How does a protein take hold of a mostly helical surface where oily side chains lie among charged ones? Covering leucine and phenylalanine is generally favorable, but stripping water from a neighboring arginine or glutamate has a cost unless a polar partner takes its place. That is the problem posed by our target, a sequence from a Labrys aryl-sulfate sulfotransferase, and our binder is a nanobody. All structures and binding effects here are model predictions, and experiments might show something different.

The target sequence: MKSKVVKRSIVIAGHKTSVSLEDAFWETLKELAAKRDLTLSDVVAEIDATRAQGNLSSAIRLFVLENVRRG

The starting nanobody: QVQLQESGGGLVQAGGSLRLSCAASGTDVGFLGHGWYRQAPGKQREWVAGIAWDGNTKYADFVKGRFTISRDNAKNTVFLQMNSLKPEDTAVYYCNRLIGWGKIPKDPWGKGTQVTVSS

Computed backbone of the complex, before any changes:
């Protein structure tokens, strides 16, 4: 498992944004979306649109953590 | 295939209460957020309440304090508890995914559940 934070680009609602995530979180996010036949963009768009104050990368890490803990 | 089925509507006198249910299949109600929406005759559909993936909730100004959105992951169901109902609340109520606070998803929509509040 690679622990290095990697900056990545993703398109949300038609515009490009950046997230900085470790590969483990990025790969898990992709897996969670794929399991449900959702695009990565769809999942991240809701996380971004409904998050409280804070950065998107932190919101994504918390999303991944919650879904892994739930099983 | 994701399906959402609304139930729990009915006829109630002003001041009364109803609890709406949105039973999901093909998705987990705890994965992404869901919202309640309503449409009265001759009006556009409007957002009522939402619950995000993290459990955070928000409400349209017109219903704040009277309605409570919740979800039960074990039953895979989202609820709307409606108290202190007014004739102005008469509408068909729908559930759908949450795409942002106050935002209205595009199709598809279910049949909804009719709420009628008599004076």
């Amino acid at each position: 498992m690679k622990s290095k934070v990697v900056k990545r680009s993703i398109v949300i609602a038609g515009h490009k944004t950046s997230v900085s995530l470790e590969d483990a979180f990025w790969e898990t996010l992709k897996e969670l979306a794929a399991k449900r036949d959702l695009t990565l963009s769809d999942v991240v768009a809701e996380i971004d649109a409904t998050r409280a104050q804070g950065n998107l990368s932190s919101a994504i890490r918390l999303f991944v953590l919650e879904n892994v803990r739930r099983g | 295939q994701v399906q959402l089925q609304e139930s729990g509507g009915g006829l109630v006198q002003a001041g009364g209460s109803l609890r709406l249910s949105c039973a999901a299949s093909g998705t987990d109600v705890g994965f992404l957020g869901h919202g309640w929406y309503r449409q009265a005759p001759g009006k556009q559909r409007e957002w009522v309440a939402g619950i995000a993936w993290d459990g955070n909730t928000k409400y349209a100004d017109f219903v704040k304090g009277r309605f409570t959105i919740s979800r039960d992951n074990a039953k895979n169901t989202v609820f709307l508890q409606m108290n202190s109902l007014k004739p102005e609340d008469t509408a068909v109520y729908y559930c759908n995914r949450l795409i942002g606070w106050g935002k209205i998803p595009k199709d598809p929509w279910g049949k909804g559940t009719q709420v009628t509040v008599s004076s």

Numbering runs sequentially along each chain and follows no antibody scheme. In the binder's first binding loop, CDR1, Phe31 rests against the target's Leu32, Arg36, Leu38, Val43, Phe63 and Asn67. Nearby, binder Asp28 forms a salt bridge with target Arg36, and the backbones of binder Gly30 and Gly33 hydrogen-bond to target Arg70 and Glu46, respectively. Trp53 in CDR2 covers target Ile47, Leu62 and Phe63, while its neighbor Ala52 joins Leu98 and Trp101 of CDR3 around target Thr50. We begin with this design as the current lead.

What does changing the binder's phenylalanine 31 to isoleucine and leucine 98 to methionine do to the interaction? It is predicted to loosen it. Of the phenyl ring's target partners, Ile31 keeps only Arg36 and Asn67, and Met98 merely grazes target Glu46 and Thr50. Lost hydrophobic contact is a likely cause, though we cannot divide the blame between the substitutions.

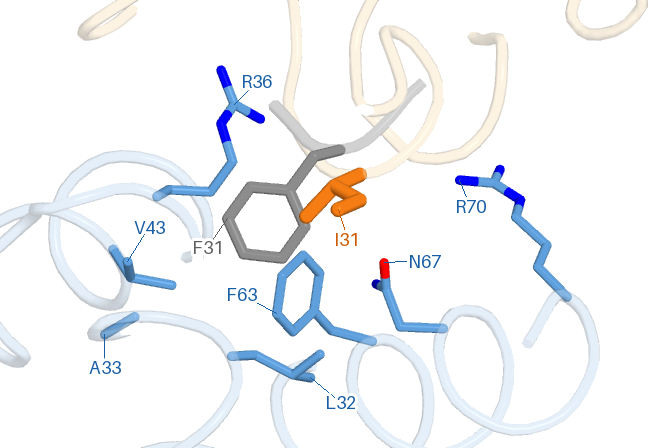
Phenylalanine 31 to isoleucine, with the old side chain gray, the new one orange, and target residues including Leu32, Arg36 and Phe63 blue. Each close-up shows one of several predicted models, with close polar atoms joined by dashes; the text goes by what most predictions agree on, which may be fewer bonds.

Would glycine 33 to leucine strengthen the binder's grip? No, the modelled grip is far weaker. Leu33 leans on target Thr50, but its backbone bond to Glu46 is gone, and binder Trp53 and Leu98 lose their hold on target Ile47 and Thr50, respectively. Glycine has no side chain, so added bulk here may push the surfaces out of register.

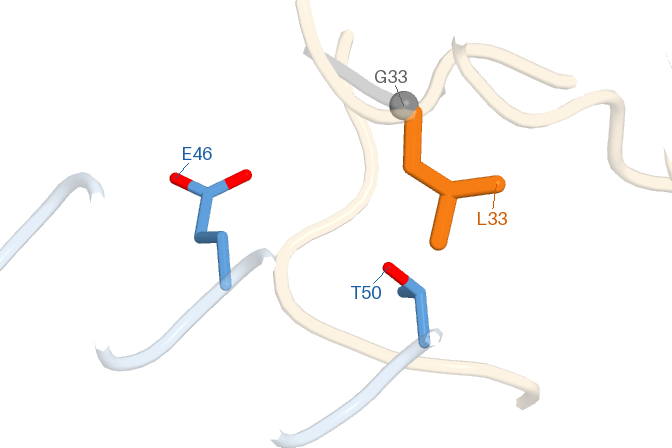
Glycine 33 to leucine, beside target Glu46 and Thr50.

Is binding tighter or looser after glycine 30 to histidine and glycine 33 to methionine? Much looser, by prediction. Both glycines offer backbone hydrogen bonds to the target in the current lead, but this variant cannot be placed reliably, so we have no new contacts to explain the loss.

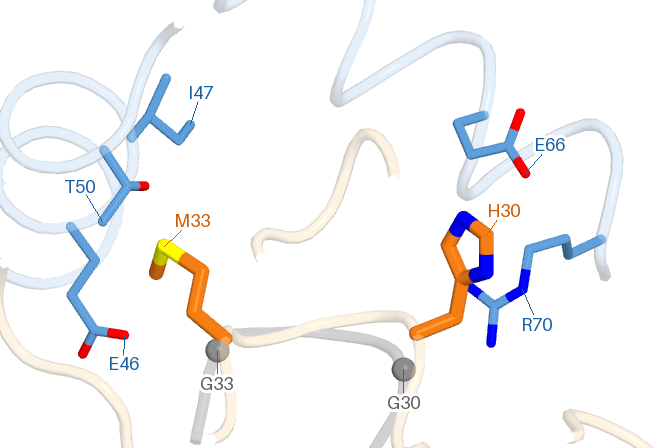
Glycine 33 to methionine and glycine 30 to histidine, near target Glu46, Thr50 and Arg70.

Following glycine 33 to aspartate and glycine 100 to asparagine, how does the binder compare with the current lead? It is expected to bind far worse. Binder Gly33 bonds to target Glu46 and Gly100 skims Ala49 and Thr50, but where their replacements sit is uncertain. An aspartate could repel Glu46, although this trial cannot establish that.

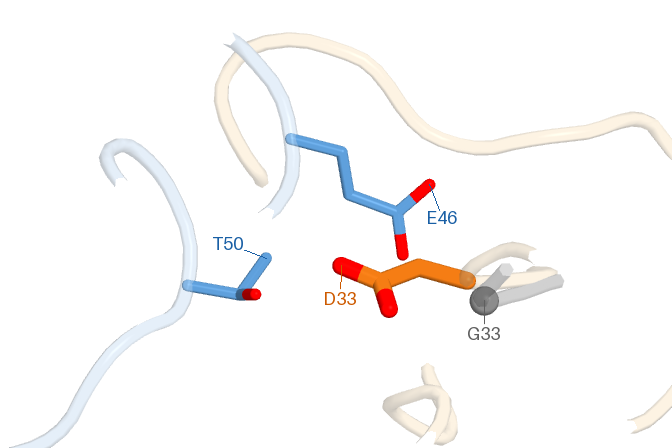
Glycine 33 to aspartate, with the variant laid onto the earlier design's pose beside target Glu46 and Thr50.

What happens to the interaction when we change phenylalanine 31 to tyrosine? It loosens in the model. Tyr31 meets target Arg36, Asn67 and Arg70, giving up Leu32, Leu38, Val43 and Phe63, and binder Asp28 loses its salt bridge. The only addition is a hydroxyl, which presumably suits the polar rim better than the oily patch.

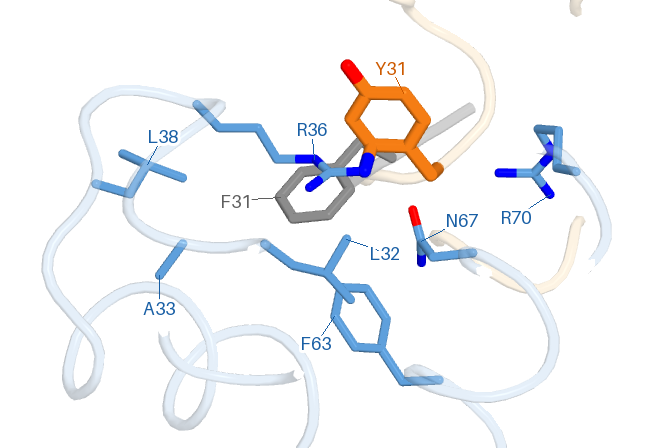
Phenylalanine 31 to tyrosine, among target Leu32, Arg36, Phe63, Asn67 and Arg70.

Would changing the binder's leucine 32 to proline give a firmer hold? No, predicted binding weakens sharply. Proline keeps contact with target Glu46 but loses Val43 and Phe63. Binder Gly30 also loses its bond to Arg70, and Phe31 leaves target Leu32 and Asn67 while picking up Glu46, suggesting that proline's constrained backbone reshapes the loop.

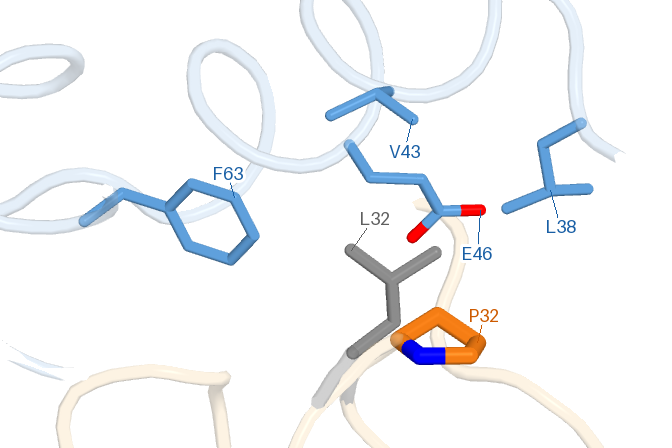
Binder leucine 32 to proline, with target Leu38, Val43, Glu46 and Phe63.

Tighter or looser after phenylalanine 31 to leucine? Looser, the model says. Like isoleucine, leucine retains only target Arg36 and Asn67, and the salt bridge from binder Asp28 again disappears. Being hydrophobic is apparently insufficient, and the reach and flat face of the phenyl ring seem to matter.

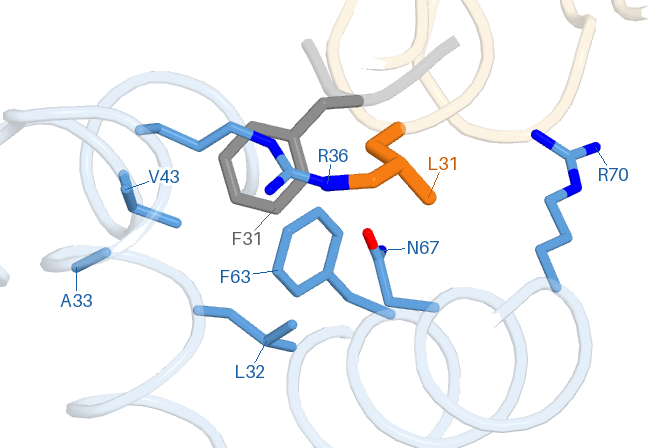
Phenylalanine 31 to leucine, near target Leu32, Arg36, Val43, Phe63 and Asn67.

With glycine 33 to asparagine and alanine 52 to serine, how does the binder measure up to the current lead? Its computed binding is worse. Yet Asn33 keeps the backbone bond to target Glu46, adds hydrogen bonds to that residue and touches Thr50, which Ser52 contacts just as alanine does. Binder Leu32 trades target Phe63 for Leu38. These contacts do not readily explain the result, but remember that a new hydrogen bond must repay the cost of displacing water.

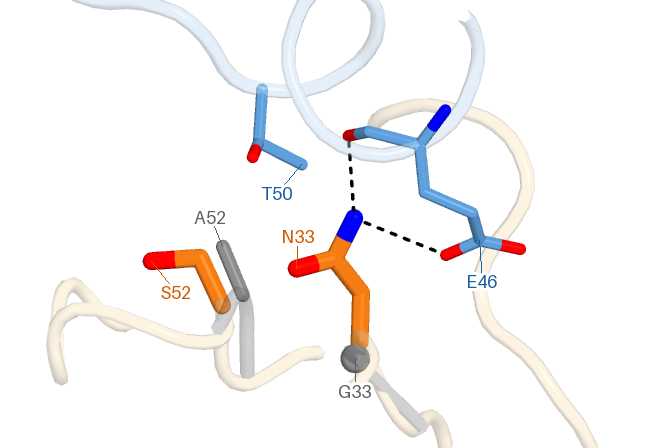
Glycine 33 to asparagine and alanine 52 to serine, beside target Glu46 and Thr50.

What do glycine 30 to methionine and isoleucine 99 to lysine do to the interaction? They are predicted to tighten it, and this variant becomes the current lead. Met30 preserves the backbone bond to target Arg70 and lays its side chain against that arginine. Where Ile99 only brushes target Ala49, Lys99 lies against Glu46 and forms a salt bridge with it. Target Arg70 also gains a salt bridge from binder Asp28 and is no longer close to the like charge of binder Arg71, although Gly33 loses its backbone bond. Better packing and charge pairing plausibly help, but neither substitution can claim the gain alone.

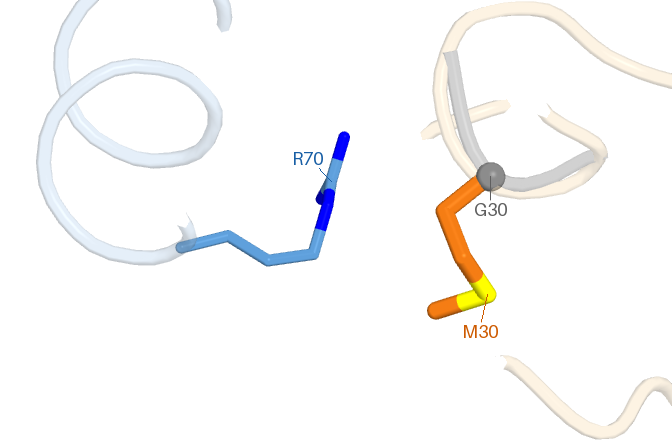
Glycine 30 to methionine, next to target Arg70.

Would glycine 100 to valine strengthen the grip? Yes, modelled binding strengthens, and Val100 is carried forward with Met30 and Lys99. Valine, like glycine, hardly reaches target Ala49 and Thr50, so its own contacts offer no explanation. Elsewhere, binder Gly33 regains its bond to Glu46, while Trp53, Leu98 and Lys99 ease away from target Ile47, Thr50 and Glu46, respectively. Perhaps the less flexible valine steadies CDR3.

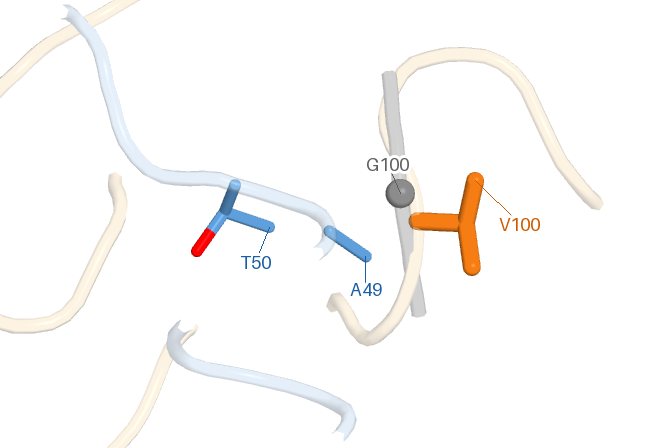
Glycine 100 to valine, near target Ala49 and Thr50.

Should we expect tighter or looser binding after tryptophan 53 to leucine and leucine 98 to phenylalanine? Far looser is the prediction. In the current lead, Trp53 covers target Leu62 and Phe63, while Leu98 makes only glancing contact. Shrinking the tryptophan could uncover that surface, but without a trustworthy placement of the variant, the cause stays open.

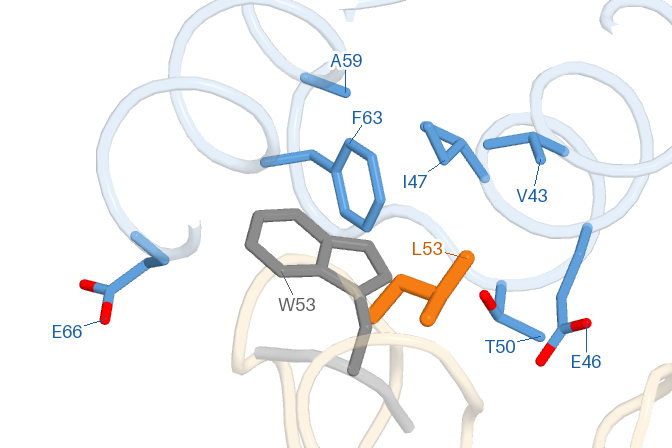
Tryptophan 53 to leucine, with target residues including Ile47, Ala59 and Phe63.

Following phenylalanine 31 to valine and lysine 99 to threonine, where does the binder stand against the current lead? It is computed to bind far worse. Val31 keeps target Phe63 and Asn67 but loses Leu32, Arg36 and Leu38, and binder Met30 no longer rests on Arg70. Position 99 touches the target only lightly before and after. The missing ring is a natural suspect, though a positive charge disappears with it.

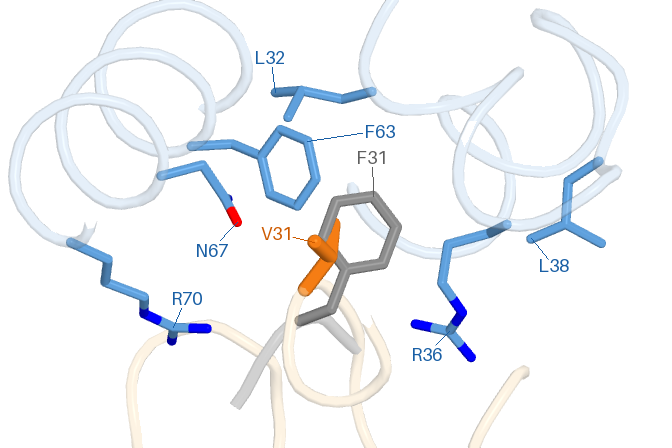
Phenylalanine 31 to valine, among target Leu32, Arg36, Leu38, Phe63 and Asn67.

How does glycine 33 to threonine affect the interaction? It greatly loosens the predicted interaction. Thr33 exchanges the backbone bond to target Glu46 for packing and a hydrogen bond with Thr50, and binder Lys99 settles against Glu46 again. Every variant replacing this glycine has fared worse, even the one preserving the backbone bond, which suggests that a side chain itself is hard to accommodate here.

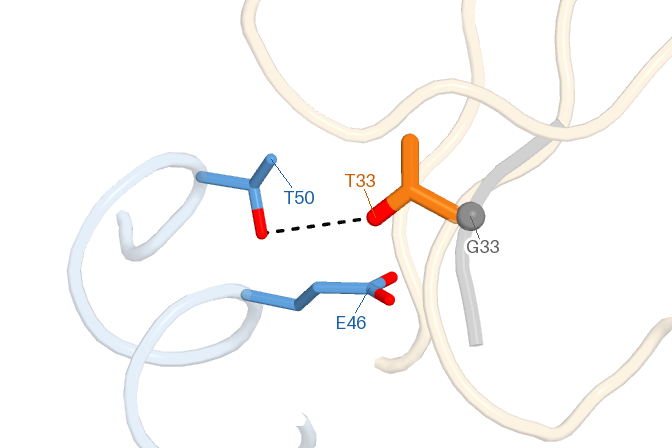
Glycine 33 to threonine, beside target Glu46 and Thr50.

Would methionine 30 to tyrosine with tryptophan 101 to phenylalanine improve the hold? No, the computed hold is much weaker. Tyr30 keeps methionine's contacts with target Arg70. Phe101 still lies against target Thr50 but lacks the ring NH of tryptophan, and the hydrogen bond that Trp101 makes to the Thr50 backbone in the current lead is lost. That may matter, though this trial does not isolate it.

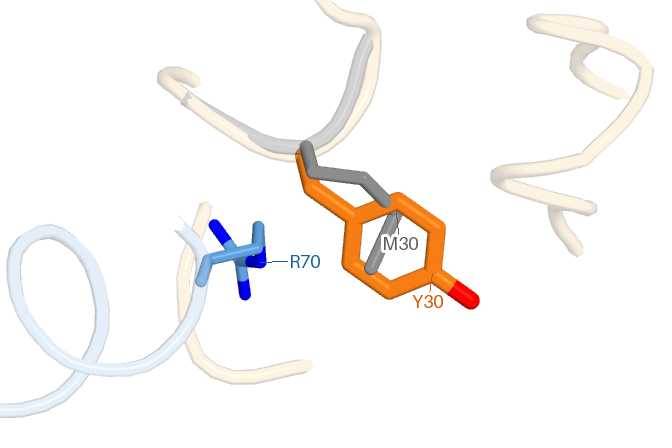
Methionine 30 to tyrosine, next to target Arg70.

Tighter or looser after phenylalanine 31 to methionine and leucine 98 to valine? Much looser in the model. Met31 leaves the hydrophobic patch for target Glu66, Asn67 and Arg70, binder Met30 loses its hold on Arg70, and Val98 stays peripheral. New hydrogen bonds from binder Asp54 and Asn56 to the backbone of target Ala52 and Thr50 apparently cannot compensate.

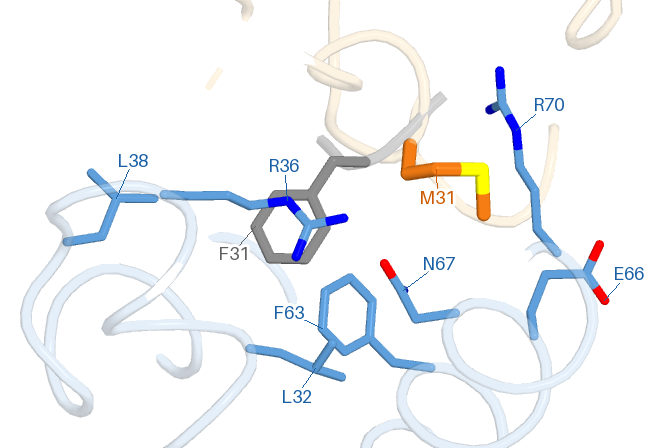
Phenylalanine 31 to methionine, with target residues including Leu32, Phe63, Glu66 and Arg70.

After changing the binder's leucine 32 to glutamate and arginine 97 to histidine, how does it compare with the current lead? It is predicted to bind far worse. In the current lead, Leu32 rests on target Glu46 and Phe63, and Arg97 forms a salt bridge with Glu46. The variant's position is unresolved, but bringing an acid toward Glu46 while removing its positive partner would plausibly be costly.

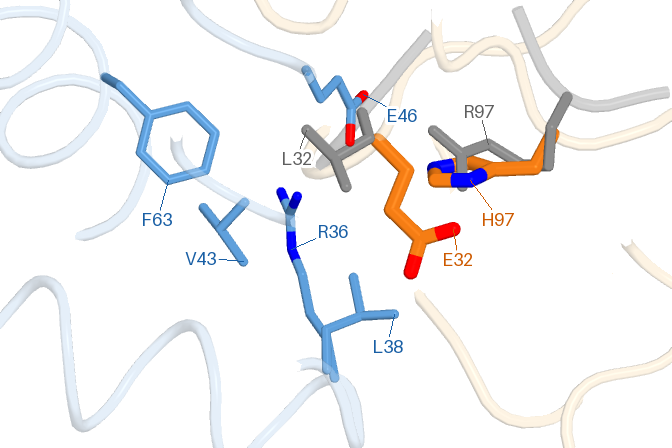
Binder leucine 32 to glutamate and arginine 97 to histidine, near target Arg36, Glu46 and Phe63.

What does leucine 98 to phenylalanine do to the interaction on its own? It loosens the modelled interaction greatly. Leu98 scarcely meets target Glu46 and Thr50, whereas Phe98 sits against Thr50. That added contact does not explain the loss, though a rigid ring might crowd the binder's own loops. We also see why the earlier trial containing this substitution cannot be blamed simply on losing Trp53.

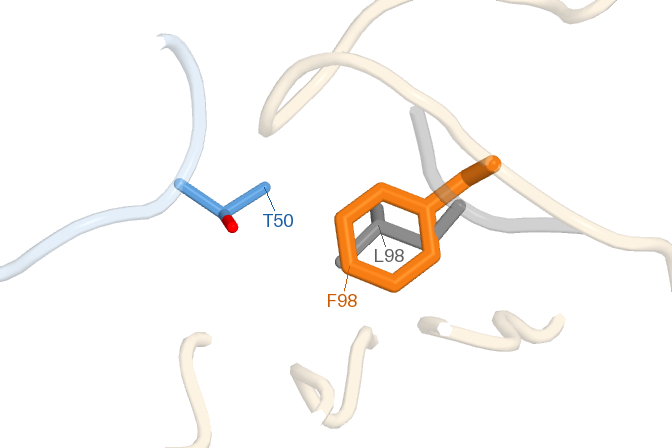
Leucine 98 to phenylalanine, beside target Thr50.

The best design overall therefore carries glycine 30 to methionine, isoleucine 99 to lysine and glycine 100 to valine. Its predicted binding is far better than that of the starting nanobody, and its interface is modelled with confidence.

Its sequence: QVQLQESGGGLVQAGGSLRLSCAASGTDVMFLGHGWYRQAPGKQREWVAGIAWDGNTKYADFVKGRFTISRDNAKNTVFLQMNSLKPEDTAVYYCNRLKVWGKIPKDPWGKGTQVTVSS

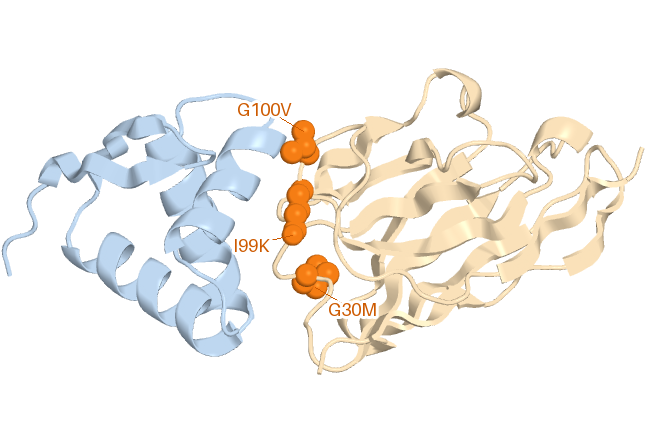
The whole final complex, with the target pale blue, the binder pale orange and the side chains that differ from the start as orange spheres.

So what does this target want from a binder? The predictions favor hydrophobic cover around target Phe63, supplied by the binder's Phe31, Leu32 and Trp53, with the evidence clearest for an unmodified phenyl ring at 31. Around that patch they favor well-placed polar partners: binder Gly33 offering its backbone and Arg97 its charge to target Glu46, Met30 packing and bonding through its backbone to target Arg70, and Trp101 holding target Thr50. Valine is favored at binder position 100, and lysine at 99 in company with Met30, though neither ends up in close contact. The case for Trp53, Arg97 and Trp101 rests on contacts and paired substitutions only.

The predictions argue against smaller or more polar side chains at binder position 31, any of the side chains tried at 33, proline and probably an acid at 32, and phenylalanine at 98. On this surface, they favor preserving the fit of CDR1 over collecting extra contacts with target Thr50.